# Design review: a nanobody against a Paraburkholderia deaminase

The surface covered by this nanobody took in the acidic face of a helix, the loop that follows it, a second short loop and the hydrophobic end of the chain. It belongs to the target, a 2-iminobutanoate/2-iminopropanoate deaminase from Paraburkholderia. Every structure described here, and every gain, loss or lack of change in binding, was estimated by computation and not measured.

Target sequence: MEIQRVDAGARLSQAVKAGGLVFTVGQVATRTPGADVVTQVKDILDQIDGLLEKTGSSKELLVSATVYLADLAHFNDLNSVWDKWVVPGSTPARTTVHAQLLSPDYAVEIAVVAAAL

Starting nanobody: QVQLVESGGGLVQAGGSLRLSCAASGFTFSSYIMYWYRQAPGKEREWVAAISPDGGNPRYADSVKGRFTISRDNAKNTVYLQMNSLKPEDTAVYYCNVRIKESSGTRKAYWGQGTQVTVSA

Here is the predicted structure of the unmutated complex.
């Protein structure tokens, strides 16, 4: 089985492709830290689109998504962006939980698994 | 400047076959994943199939697996959808699609005008 790593660093890779699947690291809004939740989710989903593209995948092929929210009050704002982004009929198994994130600048973190092309 | 032009739709009886084509221009076709989507009356546009840039890795929505085949010819800048064992539920306008990263860094979706497929009982 071939393992391909995207943007591999000393501690982690941004994405890993193996066995016909792509795994991303949890993405946070590195371009828009401290912004409102809607802005941060758009930032994160664009980063995920980029990682999926680099690994020969796309959001049509999502299998699972794990969403970490720093504040449960943001659930509807998350969904307002998510629902426009996700592909009808091809939605992933999504789990959303409350979690303390590593910086107060980040309101949301999302990791996905997708099938590879 | 990006253009996608679908053709090959029509009226067919259930159990029949059609082959759709999408002629592409205005971008480096062989560098991009190509998609087929469809939209039935009163429904949202839904994904049907995707194919890798080199043509070696097709993927399908569950509703069409085993009946539809996506392929591409990079020398002709064309993506195809072979539709077999058609059902009335396959009645829709079929669109090809590509997403291209613009110089601004934003991904923009391009769609053809679509081709109508009608499957009679």
């Amino acid at each position: 089985m071939e393992i391909q790593r995207v943007d591999a660093g000393a501690r982690l890779s941004q994405a890993v492709k193996a066995g016909g699947l792509v795994f991303t690291v949890g993405q946070v809004a590195t371009r828009t830290p401290g912004a409102d939740v809607v802005t941060q989710v758009k930032d994160i989903l664009d980063q995920i689109d980029g990682l999926l593209e680099k690994t020969g995948s796309s959001k049509e092929l999502l299998v699972s998504a794990t969403v970490y929210l720093a504040d449960l009050a943001h659930f509807n704002d998350l969904n307002s962006v998510w629902d426009k982004w996700v592909v009808p009929g091809s939605t992933p198994a999504r789990t959303t939980v409350h979690a303390q994130l590593l910086s107060p600048d980040y309101a949301v973190e999302i990791a996905v698994v997708a099938a590879a092309l | 400047q990006v253009q996608l032009v679908e053709s090959g739709g029509g009226l067919v009886q259930a159990g029949g076959s059609l082959r759709l084509s999408c002629a592409a221009s205005g971008f480096t076709f062989s560098s991009y994943i190509m998609y087929w989507y469809r939209q039935a009356p009163g429904k949202e546009r839904e994904w049907v199939a995707a194919i890798s840039p080199d043509g070696g890795n097709p993927r399908y929505a569950d509703s069409v697996k085993g009946r539809f085949t996506i392929s591409r010819d990079n020398a002709k800048n064309t993506v195809y959808l072979q539709m077999n064992s058609l059902k009335p539920e396959d009645t829709a306008v079929y669109y090809c699609n590509v997403r291209i990263k613009e110089s601004s860094g934003t991904r923009k979706a391009y769609w053809g005008q679509g081709t109508q497929v009608t499957v009679s009982a």

Residues are numbered sequentially along each chain, not by an antibody scheme. Each mutant was built on, and compared with, the best design up to that point, called the template.

In the starting model, the binder's Y35, Y37, W47 and R99 gathered around target E60. Binder I33, N57 and R59 met L117, the target's last residue, while R107 reached the acidic helix. At the edge, binder Y37 and E44 rested against target V87 and P88, respectively.

## 1. R59Q/R99H

Put simply, R59Q/R99H was predicted to make the binder hold the target far less tightly. In the template, R59 of CDR2 lay against target L61 and L117 and hydrogen-bonded to the backbone of A116, while R99 of CDR3 formed a salt bridge with target E60. The mutant could not be placed reliably on the target. Both replacements are shorter than arginine and largely uncharged, so either could have been responsible.

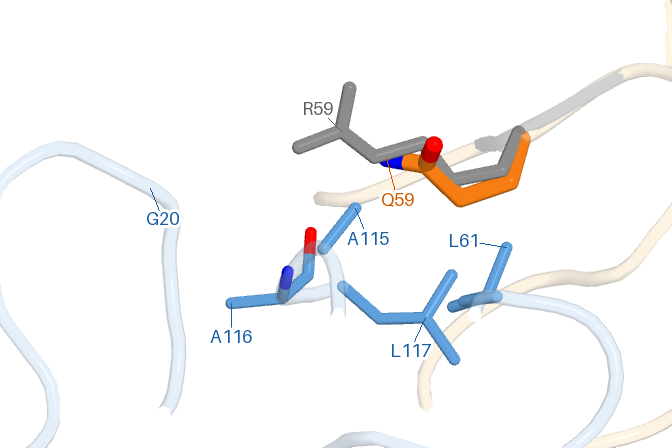
Binder R59Q, laid onto the template's pose near target L61, A116 and L117, with the old side chain gray, the new one orange and target residues blue. Here and below, any dashes link polar atoms that lie close in one sampled model; the text follows the consensus of the predictions, so the two can differ.

## 2. Y35K

For Y35K, the computed call was improved binding. The CDR1 tyrosine had hydrogen-bonded to target S58 and leaned on S58 and E60. Lysine gave up S58 but stayed against E60 and made a salt bridge with it, a plausible source of the gain. Binder R99 switched from target E60 to D49, which brought it near the like-charged target K59, and binder I33 gained contact with target S57. This mutant became the template.

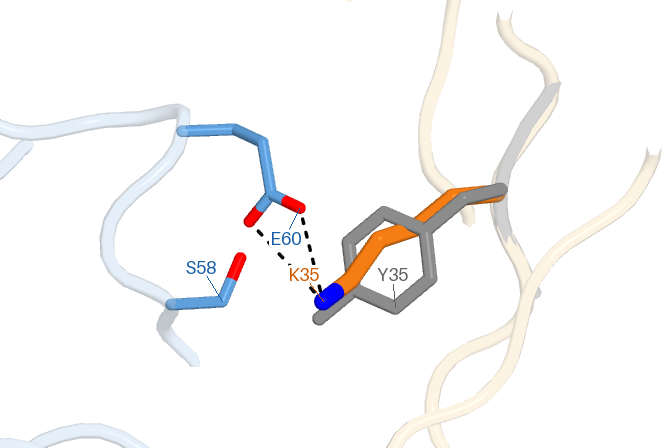
Binder Y35K with target S58 and E60.

## 3. I33V/R107Q

With I33V/R107Q introduced, binding was expected to weaken sharply. I33 of CDR1 had covered target G56, S57 and L117. R107 of CDR3 had lain along D49 on the target helix, forming salt bridges with D46 and E53 and a hydrogen bond to the D46 backbone. No dependable model of the mutant complex emerged. Valine offers less hydrophobic surface and glutamine has no charge, but their effects could not be separated.

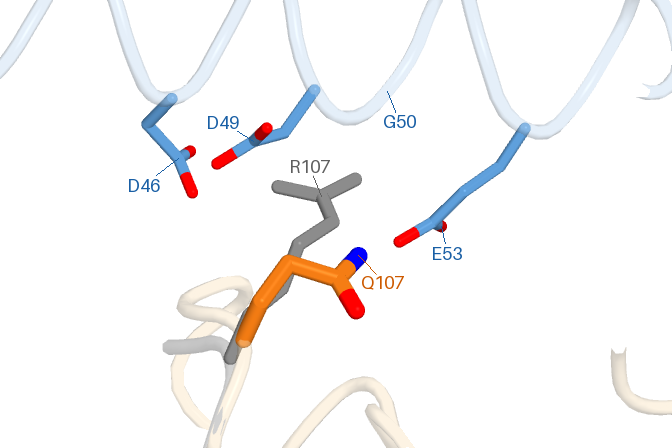
Binder R107Q, laid onto the template's pose beside target D46, D49 and E53.

## 4. R59S/R107N

R59S/R107N made the binder less sticky in the prediction. Serine at 59 only grazed target L61 and L117 and lost the hydrogen bond to A116. Asparagine at 107 still touched target D49 and hydrogen-bonded to D46, but the salt bridges were gone. Binder A50 and N57 also lost, respectively, a contact and a hydrogen bond with target L117. Both ends of the interface had changed, so neither mutation could be singled out.

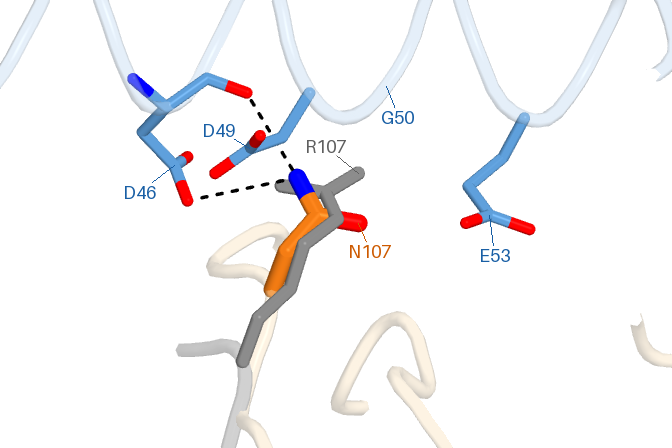
Binder R107N with target D46, D49 and E53.

## 5. A50K/R107L

The call on A50K/R107L was much weaker predicted binding, and its position on the target was uncertain. A50 of CDR2 had been a small nonpolar neighbor of target L117, where a long charged lysine may fit poorly. Leucine at 107 could not pair with the target's D46 and E53 as arginine had. Either change, or both, may have caused the loss.

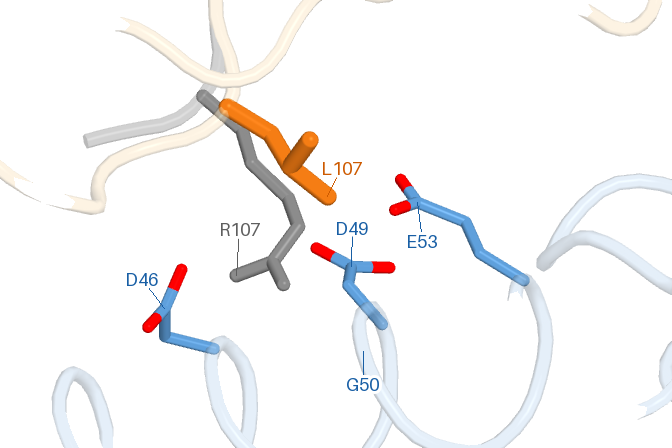
Binder A50K/R107L at position 107, laid onto the template's pose beside target D46, D49 and E53.

## 6. I33Q

When I33Q was introduced, modelled binding fell steeply. A polar amide replaced the branched hydrocarbon that had rested on target G56, S57 and L117. The model settled on no trustworthy arrangement, so the glutamine's contacts were unknown. The result showed only that glutamine was poorly tolerated on this template, which carried K35 and P58.

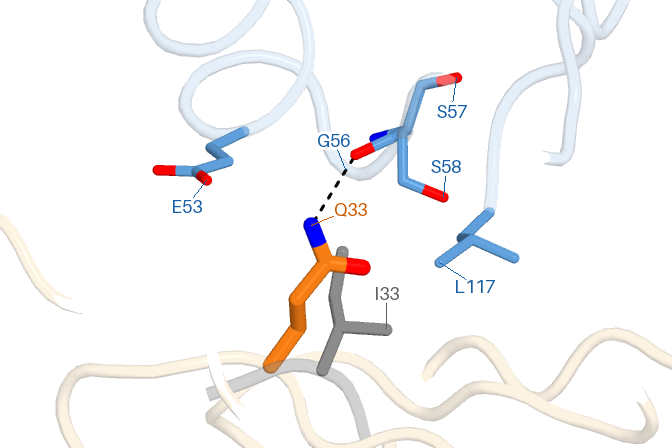
Binder I33Q with target G56, S57, S58 and L117.

## 7. P58A

In short, P58A was predicted to tighten the binder's hold. Both the proline and the alanine at this CDR2 position only brushed target L117. Elsewhere, binder A50 lost its contact with L117, and binder N57 lost its hydrogen bond to the L117 backbone. The contacts did not explain the gain, although removing proline's ring may have let the backbone settle more favorably. A58 was carried forward alongside K35.

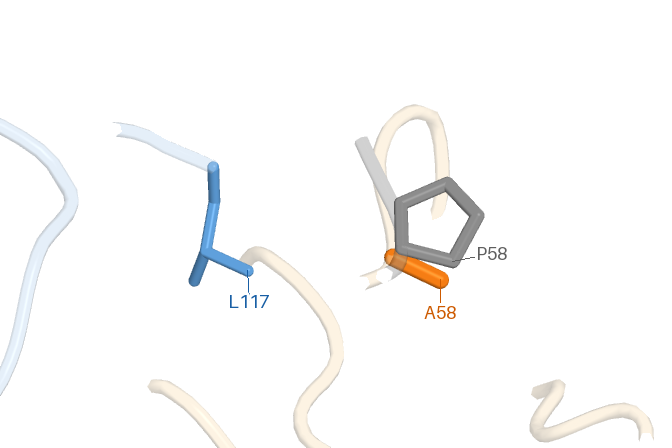
Binder P58A with target L117.

## 8. R59H

For R59H, the computed verdict was weakened binding. Histidine kept the arginine's contacts, lying against target L61 and L117 and hydrogen-bonding to the A116 backbone, so no missing partner accounted for the decline. Arginine's length, flexibility or positive charge may have mattered on this generally acidic surface.

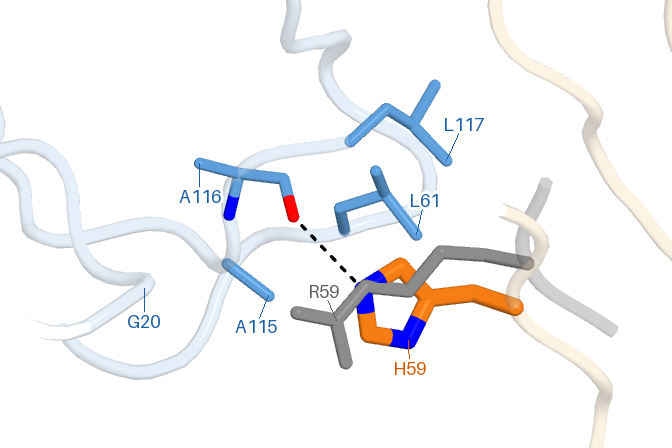
Binder R59H with target L61, A116 and L117.

## 9. T106R

With T106R in the binder, binding was expected to stay about the same. The CDR3 threonine had touched target D46. The arginine formed no salt bridge with that residue and instead came close to target R31, another positive side chain. Extra charge near an acidic helix apparently brought no benefit without a partner, and the template kept T106.

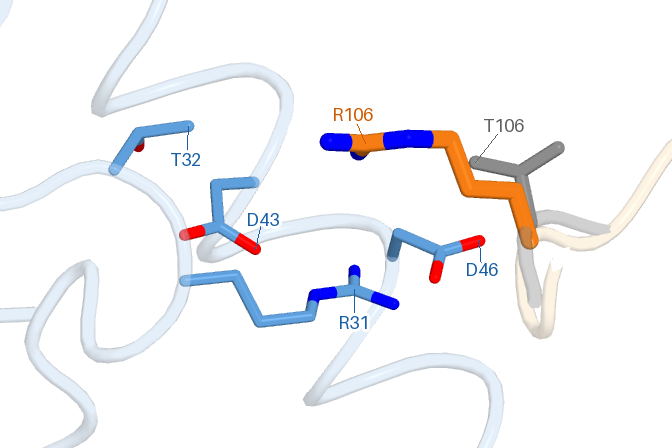
Binder T106R with target R31, D43 and D46.

## 10. R107K

Simply put, R107K loosened the predicted grip a great deal. Arginine had formed salt bridges with target D46 and E53 while lying across D49 and G50. Lysine was left with only a hydrogen bond to the D46 backbone. Since the charge was conserved, the loss suggested that this site depended on arginine's reach and its broad guanidinium group, which can engage carboxylates in several directions.

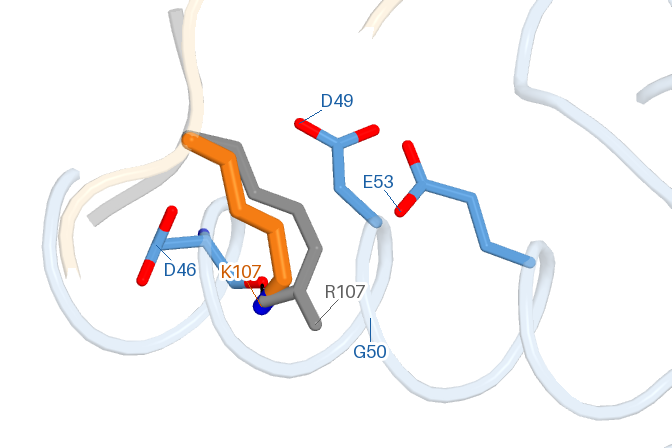
Binder R107K with target D46, D49, G50 and E53.

## 11. I33Q/K35Y

The computed call for I33Q/K35Y was improved binding. Q33 kept the isoleucine's contact with target L117 and hydrogen-bonded to the backbone of target S57, where there had been only packing. The restored Y35 gave up lysine's salt bridge and rested against target S58 and E60. In the resulting model, binder R99 was paired with E60, as at the start.

Glutamine at 33 had fared very badly in mutant 6, so its value appeared to depend on context. The tyrosine next to it may have supported the new hydrogen bond, but A58 had also arrived since then, and neither mutation could take the credit alone. The template now carried Q33, Y35 and A58.

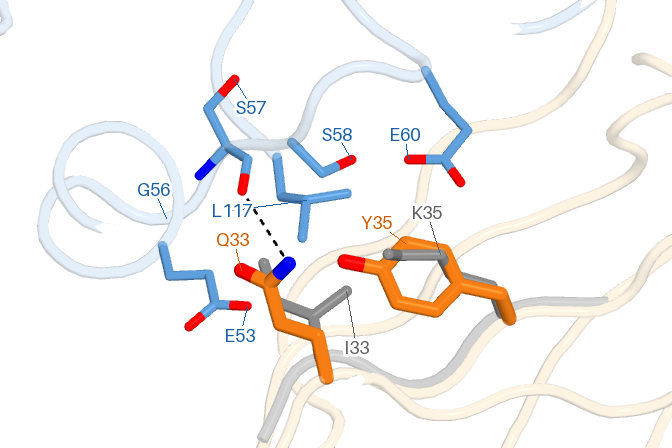
Binder I33Q/K35Y with target S57, S58, E60 and L117.

## 12. N57M/T106R

Once N57M/T106R was introduced, predicted binding dropped sharply. Methionine at 57 in CDR2 touched target L117 just as asparagine had, and position 106 was only marginally in contact with target D46 before and after. Binder A50 even regained contact with L117, so the contacts gave no reason for the drop. The earlier neutral result for T106R cast suspicion on N57M, but that result came from a different template.

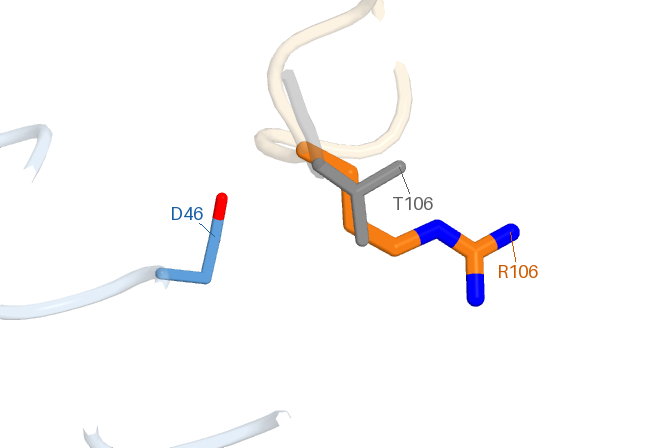
Binder N57M/T106R at position 106, with target D46.

## 13. R99N

R99N, put plainly, was predicted to leave the binder far less able to hold the target. R99 had supplied the salt bridge to target E60, which a short, neutral asparagine cannot make, and the mutant had no reliable binding mode. With tyrosine back at binder position 35, E60 was probably left without a positive partner.

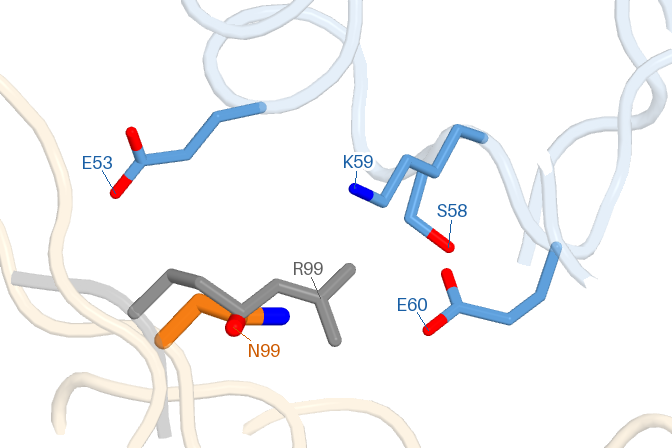
Binder R99N with target E53, S58, K59 and E60.

## 14. R107Y

The computed verdict on R107Y was greatly weakened binding, with no credible placement on the target. In the template, R107 bridged target D46 and E53 and lay against D49, despite the nearby positive charge of target R31. Tyrosine offers bulk and a hydroxyl group, but these seemed a poor substitute for a guanidinium among the helix's carboxylates.

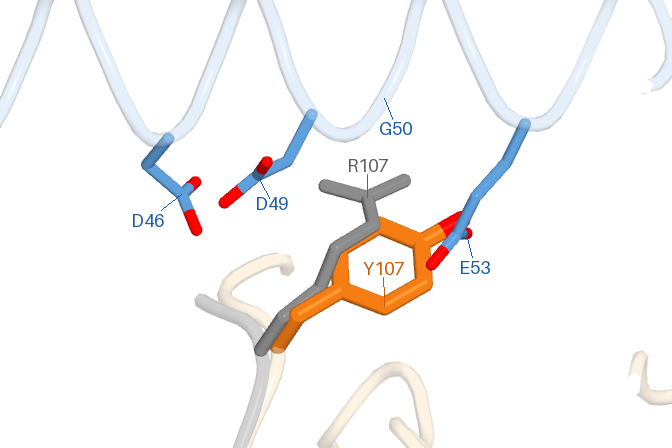
Binder R107Y, laid onto the template's pose beside target D46, D49 and E53.

## 15. Y35P

With Y35P introduced, binding was expected to weaken severely. The tyrosine had covered target S58 and E60, whereas proline scarcely reached E60. Binder Q33 gained a hydrogen bond to target S58, and binder R99 moved against the like-charged target K59. Tyrosine and lysine had both been long enough to engage E60, so lost reach was a likely cause. Proline may also have disturbed the binder's strand here, since it lacks a backbone NH.

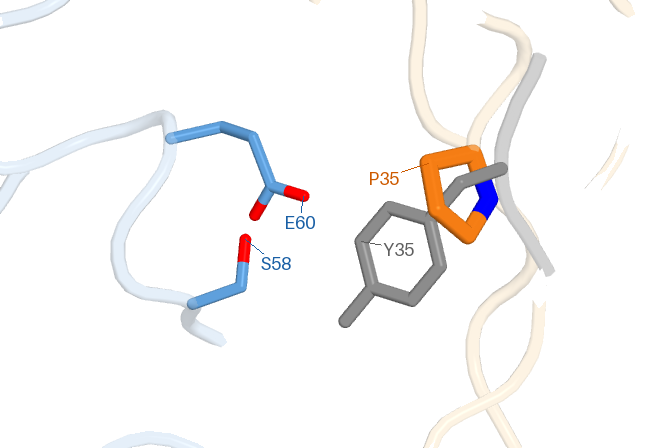
Binder Y35P with target S58 and E60.

## 16. R59Y

In short, R59Y made the binder hold far less tightly in the prediction. The arginine had fitted against target L61 and L117 while hydrogen-bonding to the A116 backbone, and the tyrosine mutant yielded no convincing complex. An aromatic ring might seem suited to leucines, but the result again pointed to a preference for a long, flexible, positive side chain.

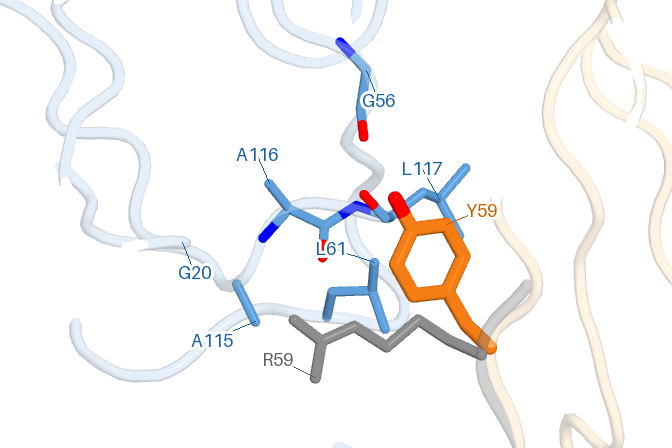
Binder R59Y, laid onto the template's pose near target L61, A116 and L117.

## 17. I51M

For I51M, the computed call was essentially unchanged binding. Both side chains at this CDR2 position were only at the fringe of target L117. Exchanging one hydrophobic residue for another probably changed little that the target could sense, and the template kept I51.

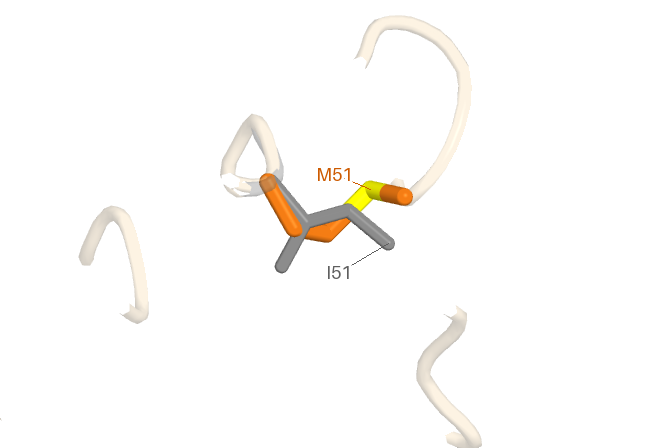
Binder I51M, with no target residue close enough to be drawn.

## The resulting design

The best design overall was mutant 11. It differed from the start only by I33Q/P58A, because Y35K had been reversed. Its predicted binding was far better than that of the starting nanobody, and its interface was modelled with confidence.

Final nanobody: QVQLVESGGGLVQAGGSLRLSCAASGFTFSSYQMYWYRQAPGKEREWVAAISPDGGNARYADSVKGRFTISRDNAKNTVYLQMNSLKPEDTAVYYCNVRIKESSGTRKAYWGQGTQVTVSA

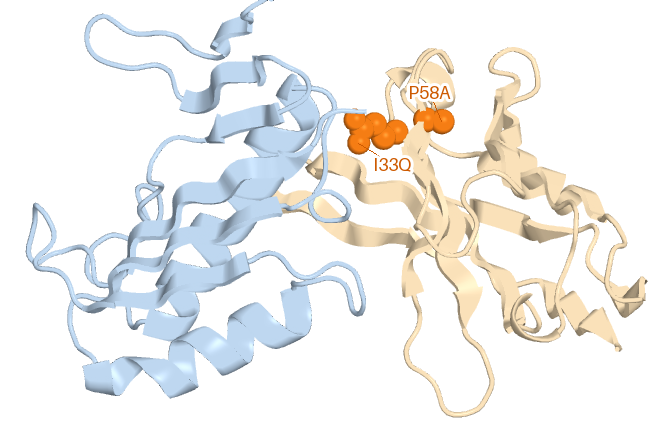
The whole final complex, with the target pale blue, the binder pale orange and the side chains that differ from the start as orange spheres.

## What this target wants from a binder

The predictions favored arginine at binder position 107, spanning D46 and E53 on the target helix. Every mutant that replaced it lost ground, even the one with lysine. They also favored arginine at 59, against target L61 and L117 and within reach of the A116 backbone, where histidine and tyrosine each fell short.

Around target E60, the models favored a positive partner, R99 in the final design, and a long side chain at binder position 35, either tyrosine or lysine depending on context. Framework Y37 and W47 also enclosed E60, and E44 touched target P88, but none of these was varied.

Near the target's S57 and L117, the preferred combination was binder Q33 with Y35 and A58. Glutamine at 33 did badly with K35 and P58, so these positions are best judged together. Binder positions 51 and 106 tolerated the single mutations tried, without gain. The predictions argued against proline at 35, against replacing the arginines at 59, 99 and 107 and, less certainly, against lysine at 50 or methionine at 57.